# Mutations in an antibody Fv against a DUF433 domain-containing protein

The target, a DUF433 domain-containing protein: MNNITIDPTIRFGKPTIKGTRITVEEVIGALAGGMDFAEITKEYGLTKNQILFAVKYVAGWMQGEVTQKYEMLARC

The starting Fv, numbered sequentially along each chain: VH: EVQLVQSGGDLVQPGGSLRLSCAVSGFTFSSYEMTWVRQAPGRGLEWVSLINTDGNTAYADSVKGRFTISRDNSKNTLYLQMNSLRVEDTAVYYCARLSLKPGKGFEFDYWGQGTLVTVSS VL: DIQMTQSPSALSASVGDRVTITCQASQDIDGFLNWYQQKPGKAPKLLIYDASNLETGVPSRFSGGGSGTDFTFTISSLQPEDIATYYCHQTYTDRSTFGQGTKVELK

Co-folded model of the target and the binder:
């Protein structure tokens, strides 16, 4: 499911969560920095599903396709 | 407390140059996109330029090629270098911060006090 | 660039009146629409963000609505301190743009 926007006029073309100007990079960086979903929801106003869209986008990137529909990654 | 304190406004001749500064405090400067907005006397607000956290920039067509936005995160200071100034660049210049509030964000939530630039022969 | 058209450009109203200002975007901006108040000689002050959210400390008589291309700003009961110029502002794109402003005066 593709819920990520790539538009050169929005955040200088960085991948963003559809309907927002929040980048995938910002969400992943927040998670990597130790924020949980509740903290990200408070800081960025994102739903749990929107956070997961960013995670799925990165997972698709690891398999060489950024626009492909993907199943949710298994719990790491 | 968030503060944006501006300096550098002056009277200059057409073709001249001027650098505006916006010193910030009360927030982690490196985490926020910053912008310049100007207002000619008796006129409305006009967006001038934007700089993101990675140093990417955007400019209004009216200033592109003449103005350069920059930031020094170690000094908590935003700059606007204005070259080849024209009479129509006469305005009060504001710096502002783009919000990271919950929701869509990117509204300009804190503004500097404004500094007057007058371009006159 | 996205053009923002405010209407009216000026209005006069009495204390207690309901004041409505409209703002139209030249393309769909979802809800990335903000409203600012500016008094003479002062920097603009954010009142409404994301079309309808009231900024902290802003009186509840101010409200906003709309999405897509058509937006409204309302003062439910005009007060003397509300005399100012009001601007709409889109932040959908990096090259954000303002409406031309609406000057609100006391009758």
């Amino acid at each position: 499911m593709n819920n990520i926007t790539i538009d050169p006029t929005i955040r200088f073309g960085k991948p963003t969560i559809k309907g927002t100007r929040i980048t995938v990079e910002e969400v992943i960086g927040a998670l990597a920095g130790g924020m949980d979903f509740a903290e990200i929801t408070k800081e960025y106003g994102l739903t749990k599903n929107q956070i997961l869209f960013a995670v799925k986008y990165v997972a698709g990137w690891m398999q060489g396709e950024v626009t492909q529909k993907y199943e949710m990654l298994a719990r790491c | 407390e968030v503060q944006l304190v501006q300096s550098g406004g002056d009277l200059v001749q057409p073709g001249g140059s001027l650098r505006l500064s916006c010193a910030v405090s009360g927030f982690t400067f490196s985490s926020y996109e910053m912008t310049w907005v100007r207002q000619a006397p008796g006129r409305g607000l006009e967006w001038v330029s934007l700089i993101n956290t990675d140093g990417n920039t955007a400019y209004a067509d009216s200033v592109k090629g003449r103005f350069t936005i920059s930031r020094d995160n170690s000094k908590n200071t935003l700059y606007l270098q204005m070259n080849s100034l024209r009479v129509e660049d006469t305005a009060v210049y504001y710096c502002a911060r783009l919000s990271l509030k919950p929701g869509k964000g990117f509204e300009f939530d804190y503004w500097g006090q404004g500094t007057l630039v007058t371009v006159s022969s | 660039d996205i053009q923002m058209t405010q209407s009216p450009s000026a209005l006069s109203a009495s204390v207690g009146d309901r004041v409505t200002i409209t703002c139209q975007a030249s393309q769909d901006i979802d809800g990335f629409l903000n409203w600012y108040q500016q008094k003479p000689g002062k920097a603009p002050k954010l009142l409404i963000y994301d079309a309808s959210n009231l900024e902290t400390g802003v009186p509840s008589r101010f409200s906003g609505g709309g999405s897509g291309t058509d937006f409204t700003f309302t003062i439910s009961s005009l007060q003397p301190e509300d005399i100012a110029t009001y601007y709409c502002h889109q932040t959908y794109t990096d090259r954000s743009t303002f409406g031309q402003g609406t000057k609100v005066e006391l009758k």

All structures and binding effects described here were computed rather than measured.

## Heavy-chain Leu50 to Phe and Phe106 to Trp

Heavy-chain Leu50 in CDR-H2 lay against target Phe12, and heavy-chain Phe106 in CDR-H3 against target Arg11 and Arg21. With Phe and Trp in their respective places, predicted affinity fell, and the starting design remained the parent. The mutant could not be placed reliably, so crowding by the larger rings was only a conjecture.

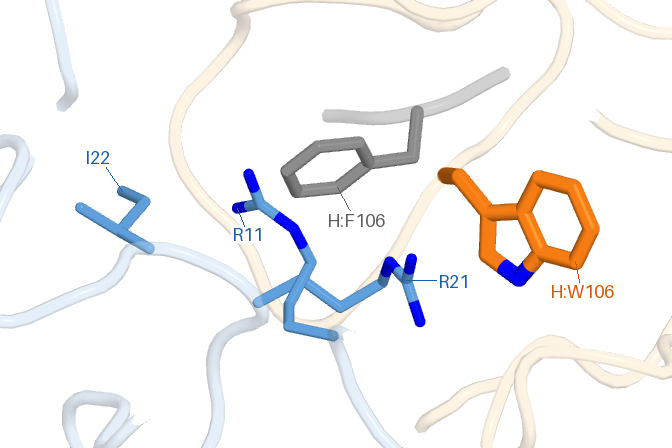
Heavy-chain Phe106 (old side chain, gray) to Trp (new, orange), with target Arg11, Arg21 and Ile22 (blue). These views use one predicted model apiece and draw its polar contacts as dashes; a bond that most other predictions lack is treated as absent in the text.

## Heavy-chain Pro102 to Gly and light-chain Asp30 to Tyr

Heavy-chain Pro102 in CDR-H3 grazed target Glu43 and Tyr44, while light-chain Asp30 in CDR-L1 scarcely reached target Gly19. The mutant bearing Gly and Tyr was far superior by the score and became the parent. Gly102 stayed peripheral, but Tyr30 settled against Gly19, and light-chain Thr91 lost its backbone hydrogen bond to target Arg21. A flat ring may suit the exposed backbone of a glycine, although a more flexible CDR-H3 could also have contributed.

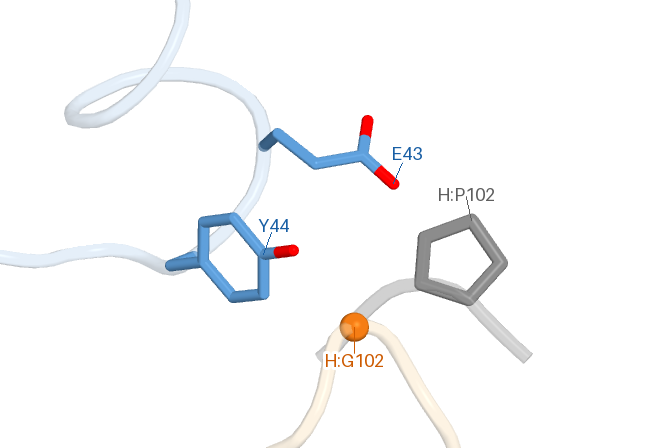
Heavy-chain Pro102 to Gly near target Glu43 and Tyr44, with the old binder overlaid on the new pose.

## Heavy-chain Lys101 to Asn

Heavy-chain Lys101 in CDR-H3 had no persistent contact with the target. Predicted affinity rose when it became Asn, and the mutation was carried forward. Asn101 formed a hydrogen bond to target Glu26, suggesting that a short amide was more easily positioned here than a long, mobile lysine.

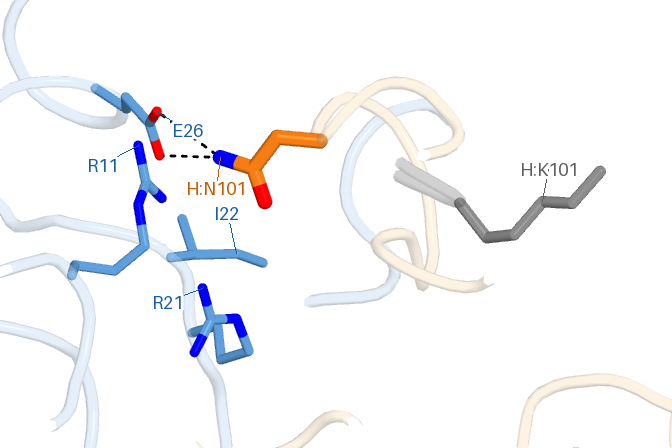
Heavy-chain Lys101 to Asn near target Arg11, Arg21, Ile22 and Glu26, with the old binder overlaid on the new pose.

## Heavy-chain Thr57 to Ala

Heavy-chain Thr57 in CDR-H2, which only brushed target Phe12, was shortened to Ala. The mutant scored about level with the parent and was not adopted. Ala57 was equally marginal, so this side chain probably contributed little.

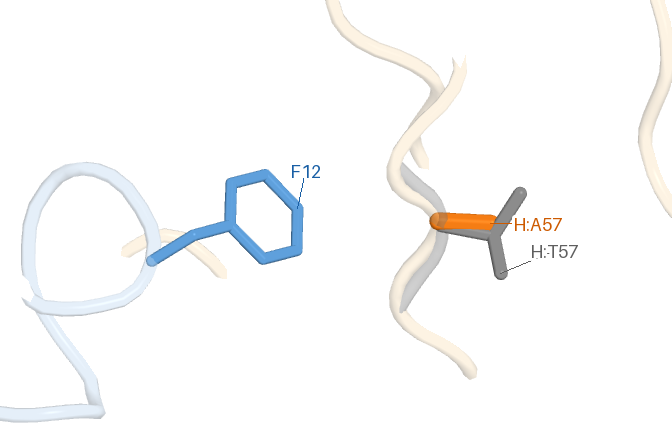
Heavy-chain Thr57 to Ala beside target Phe12.

## Heavy-chain Gly103 to Ile and light-chain Tyr92 to Glu

Heavy-chain Gly103 in CDR-H3 skimmed target Glu43 and Tyr44. Light-chain Tyr92 in CDR-L3 rested on target Ile10 and hydrogen-bonded through its backbone to target Arg21. With Ile and Glu substituted, predicted affinity fell sharply, and the parent was retained. No dependable binding geometry emerged. A carboxylate would seem a poor partner for Ile10, but the branched Ile103 might equally have strained its loop.

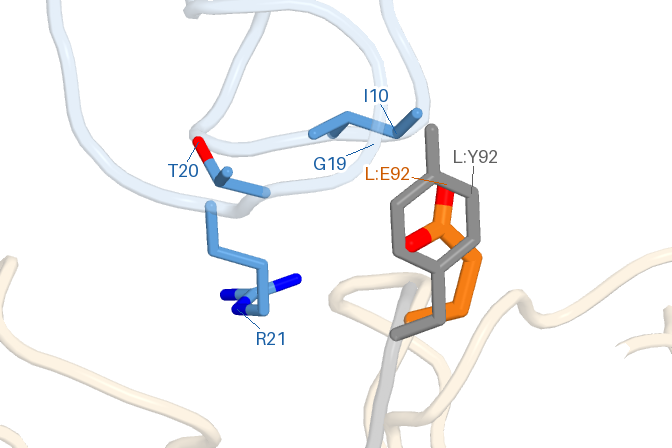
Light-chain Tyr92 to Glu, with target Ile10, Gly19, Thr20 and Arg21.

## Heavy-chain Gly102 to Phe and light-chain Asp94 to Ser

In this parent, heavy-chain Gly102 shared a backbone hydrogen bond with target Tyr44. Light-chain Asp94 in CDR-L3 nestled against the target loop from Thr9 to Phe12, pairing backbones with Thr9, accepting hydrogen bonds from the backbone of Arg11 and Phe12, and forming a salt bridge with target Arg21. The Phe and Ser mutant proved far inferior by the score and was discarded. Phe102 lay against Tyr44, while Ser94 kept only the backbone bond to Thr9. Loss of the carboxylate network was the likelier cause, though the mutations were not separated.

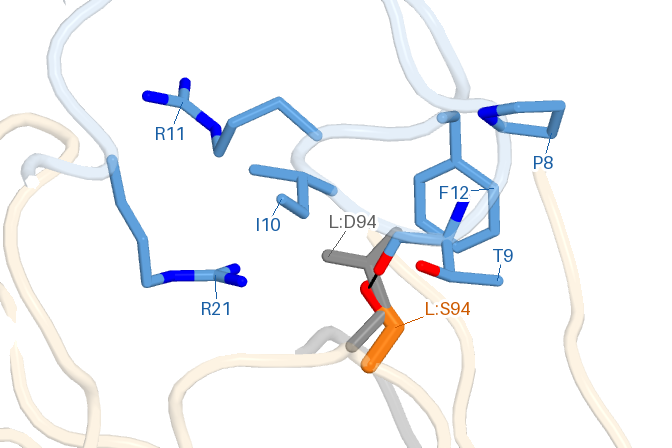
Light-chain Asp94 to Ser, with target Pro8 through Phe12 and Arg21.

## Heavy-chain Phe106 to Ser and light-chain Phe32 to Met

Both rings contacted target Arg21, with heavy-chain Phe106 also meeting target Arg11 and light-chain Phe32, in CDR-L1, meeting target Thr20. Replacing them with Ser and Met lowered predicted affinity, so neither mutation was kept. Ser106 hydrogen-bonded to Arg21, and Met32 preserved the old contacts. Heavy-chain Glu33 gained a salt bridge to Arg11, while heavy-chain Lys104 met Thr20 and paired backbones with Arg21. These additions apparently did not make up for the lost aromatic surface.

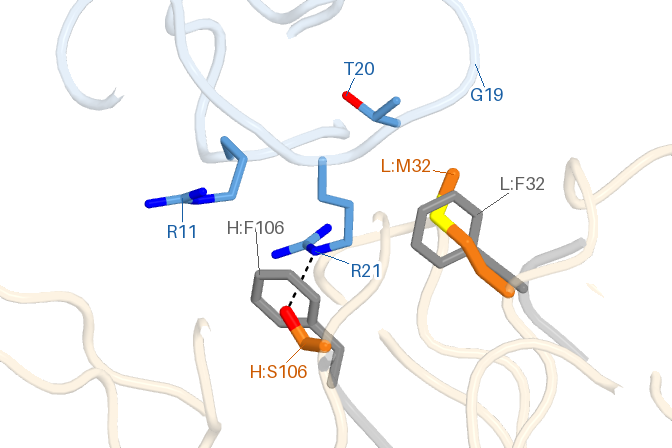
Light-chain Phe32 to Met and heavy-chain Phe106 to Ser, with target Arg11, Gly19, Thr20 and Arg21.

## Heavy-chain Phe106 to Tyr and light-chain Asp94 to Tyr

Tyrosine replaced both heavy-chain Phe106, which adjoined target Arg11 and Arg21, and light-chain Asp94, which linked Arg21 to the target's Thr9–Phe12 loop. Predicted affinity fell steeply, leaving the parent in place. The modelled complex was too uncertain to assign contacts, but a bulky neutral ring seemed unlikely to reproduce the bonds of Asp94.

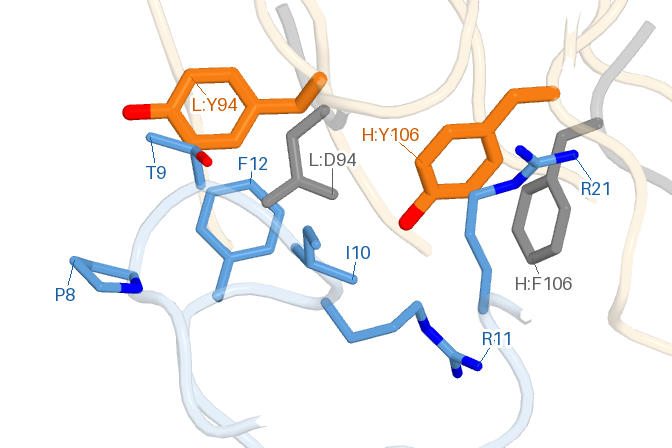
Light-chain Asp94 to Tyr and heavy-chain Phe106 to Tyr, with target Pro8 through Phe12 and Arg21.

## Heavy-chain Phe106 to Gly and light-chain Tyr92 to Phe

Heavy-chain Phe106, against target Arg11 and Arg21, was reduced to Gly, and light-chain Tyr92, on target Ile10 and backbone-bonded to Arg21, became Phe. By the score this mutant was inferior, and it was set aside. Gly106 made no lasting contact, whereas Phe92 preserved the tyrosine's interactions and light-chain Thr91 regained its backbone bond to Arg21. The missing heavy-chain ring was thus the more plausible cause.

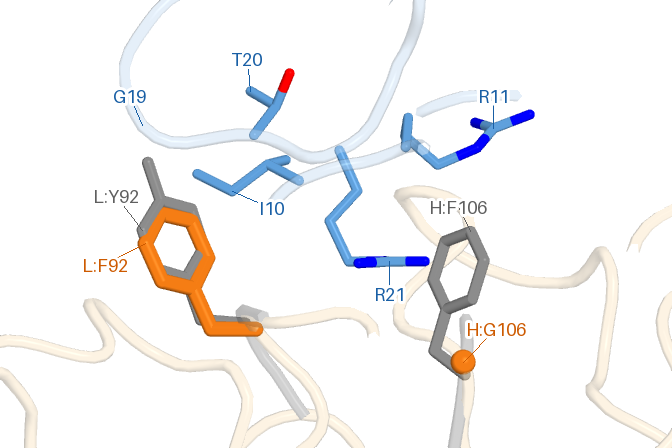
Light-chain Tyr92 to Phe and heavy-chain Phe106 to Gly, with target Ile10, Arg11 and Gly19 through Arg21.

## Heavy-chain Leu100 to Arg and light-chain Phe32 to Tyr

Heavy-chain Leu100 in CDR-H3 lacked a stable target contact, while light-chain Phe32 covered target Thr20 and Arg21. With Arg and Tyr introduced, predicted affinity rose, and the mutant became the parent. Tyr32 retained the packing and added a hydrogen bond to the Arg21 backbone, while Arg100 only just reached target Glu43. The added hydroxyl may explain the gain, although attraction between Arg100 and Glu43 could not be excluded.

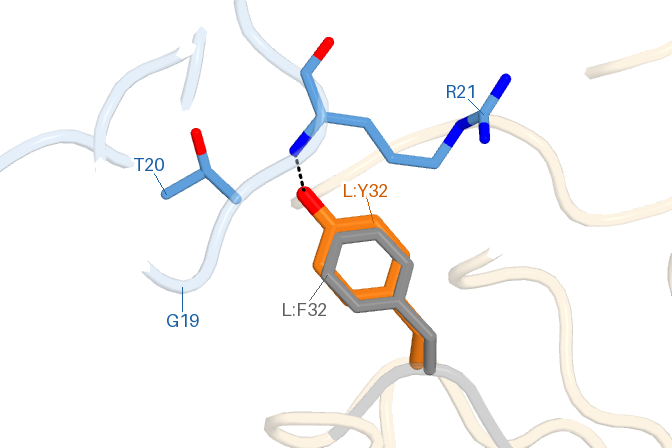
Light-chain Phe32 to Tyr, with target Gly19, Thr20 and Arg21.

## Light-chain Thr91 to Asn and Tyr92 to Lys

In CDR-L3, light-chain Thr91 lightly touched target Arg21, and its neighbor Tyr92 lay on target Ile10 with its backbone bonded to Arg21. Changing them to Asn and Lys gave a mutant far inferior by the score, which was dropped. Both new residues made backbone bonds to Arg21 and Lys92 still met Ile10, but light-chain Asp94 lost its packing against target Thr9. These modest shifts hardly explained so large a fall; a positive charge near Arg21 may have been unfavorable.

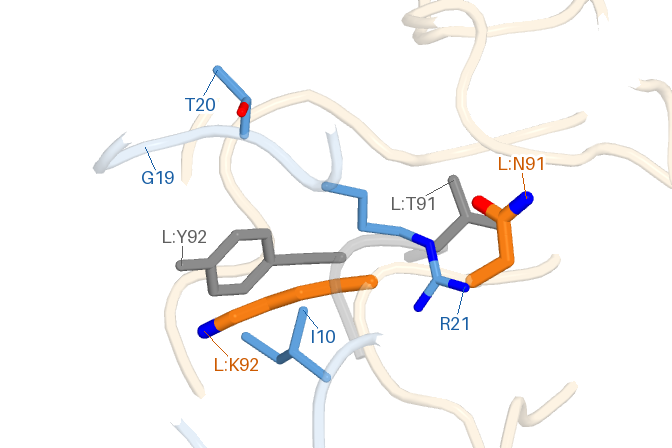
Light-chain Thr91 to Asn and Tyr92 to Lys, with target Ile10 and Gly19 through Arg21.

## Heavy-chain Asp54 to Phe and Phe106 to Tyr

Heavy-chain Asp54 in CDR-H2, salt-bridged to target Lys14, became Phe, and heavy-chain Phe106, against target Arg11 and Arg21, became Tyr. Predicted affinity was essentially unchanged, and the parent stood. Phe54 merely grazed Lys14, while Tyr106 lay on Arg21 and hydrogen-bonded to Arg11. Either the salt bridge mattered little or the effects cancelled. The apparent tolerance of Tyr106 also implicated light-chain Asp94 to Tyr in the earlier double-tyrosine result.

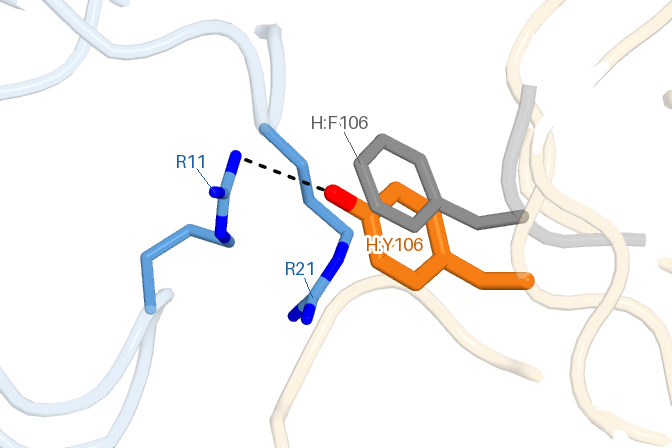
Heavy-chain Phe106 to Tyr, with target Arg11 and Arg21.

## Light-chain Tyr30 to Leu

Light-chain Tyr30, which rested on target Gly19, was exchanged for Leu. Predicted affinity fell, and Tyr was retained. Leu30 still contacted Gly19, and light-chain Thr91 recovered its backbone bond to target Arg21, so no lost contact accounted for the decline. A branched side chain perhaps matched this flat backbone less well than a ring.

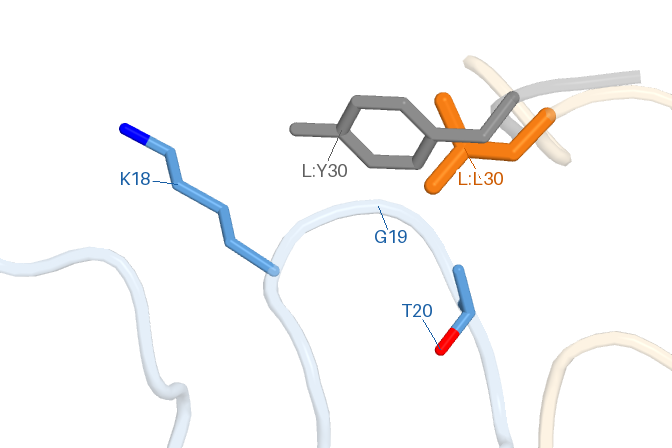
Light-chain Tyr30 to Leu, with target Lys18, Gly19 and Thr20.

## Heavy-chain Asn52 to Ser and light-chain Tyr30 to His

Ser replaced heavy-chain Asn52, a CDR-H2 residue abutting target Phe12, and His replaced light-chain Tyr30 over target Gly19. The mutant was comparable to the parent by the score and was not carried forward. Both contacts persisted, consistent with another planar ring serving against Gly19 and a smaller polar residue sufficing beside Phe12.

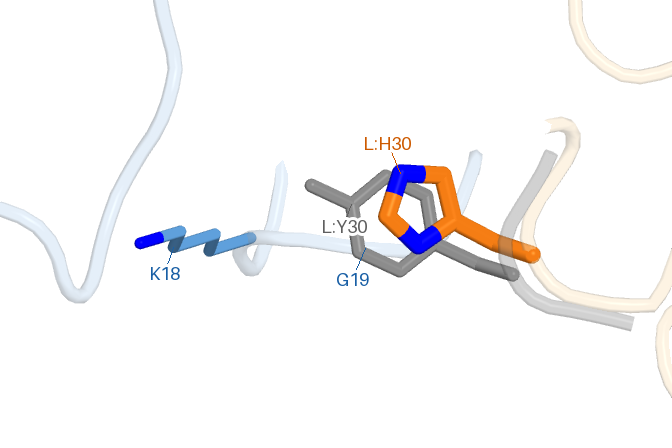
Light-chain Tyr30 to His, with target Lys18 and Gly19.

## Light-chain Tyr32 to Asn and Asp94 to Leu

Light-chain Tyr32 covered target Thr20 and Arg21 and bonded to the latter's backbone, while light-chain Asp94 engaged Arg21 and the target's Thr9–Phe12 loop. A large fall in predicted affinity followed their mutation to Asn and Leu, and the parent was kept. Asn32 hydrogen-bonded to the target Gly19 backbone and to Arg21, against which it still lay. Leu94 held the backbone bond to Thr9 and touched Thr9 and Phe12, but lacked the carboxylate's bonds. Light-chain Tyr92 gained contact with Gly19 and lost its bond to Arg21. Removal of Asp94 was again the probable cause, possibly compounded by loss of the Tyr32 ring.

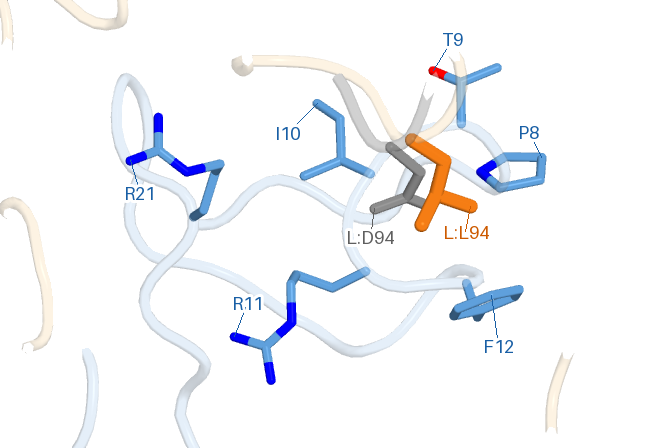
Light-chain Asp94 to Leu, with target Pro8 through Phe12 and Arg21.

## The final design and what the predictions favored

The best design combined heavy-chain Leu100 to Arg, Lys101 to Asn and Pro102 to Gly with light-chain Asp30 to Tyr and Phe32 to Tyr. It was far superior to the starting Fv by the score, and its interface was modelled with confidence.

Its sequence: VH: EVQLVQSGGDLVQPGGSLRLSCAVSGFTFSSYEMTWVRQAPGRGLEWVSLINTDGNTAYADSVKGRFTISRDNSKNTLYLQMNSLRVEDTAVYYCARLSRNGGKGFEFDYWGQGTLVTVSS VL: DIQMTQSPSALSASVGDRVTITCQASQDIYGYLNWYQQKPGKAPKLLIYDASNLETGVPSRFSGGGSGTDFTFTISSLQPEDIATYYCHQTYTDRSTFGQGTKVELK

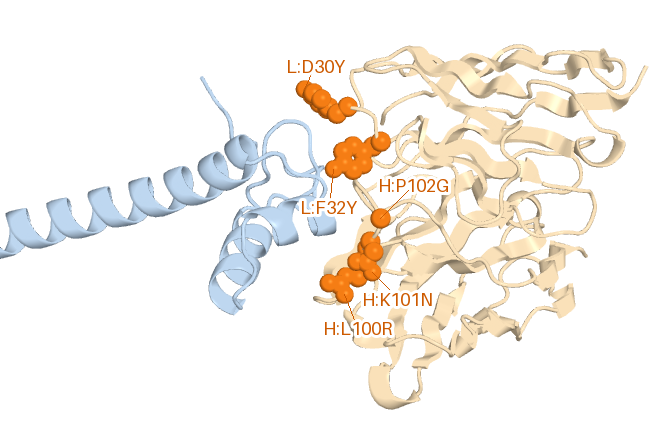
The final complex, with the target in pale blue, the binder in pale orange and the mutated side chains as orange spheres.

The predictions favored an aspartate at light-chain 94, where it joined the backbone of target Arg11 and Phe12 to the charge of target Arg21. Around it they favored aromatic side chains: Phe, or possibly Tyr, at heavy-chain 106 against those arginines, Tyr at light-chain 32 over target Thr20 and Arg21, a ring at light-chain 92 on target Ile10, and Tyr or perhaps His at light-chain 30 on target Gly19. Heavy-chain Leu50, Asn52, Asn56 and Ala58 cradled target Phe12, while the salt bridge from heavy-chain Asp54 to target Lys14 appeared replaceable. Asn was preferred to Lys at heavy-chain 101, although its bond to target Glu26 was not among the final contacts.

The changes to avoid, all inferred from paired mutations, were replacing light-chain Asp94, placing either charge at light-chain 92, removing the rings beside target Arg21, and enlarging heavy-chain 50 and 106 together. In these predictions, new polar contacts were no substitute for the carboxylate and its aromatic surroundings.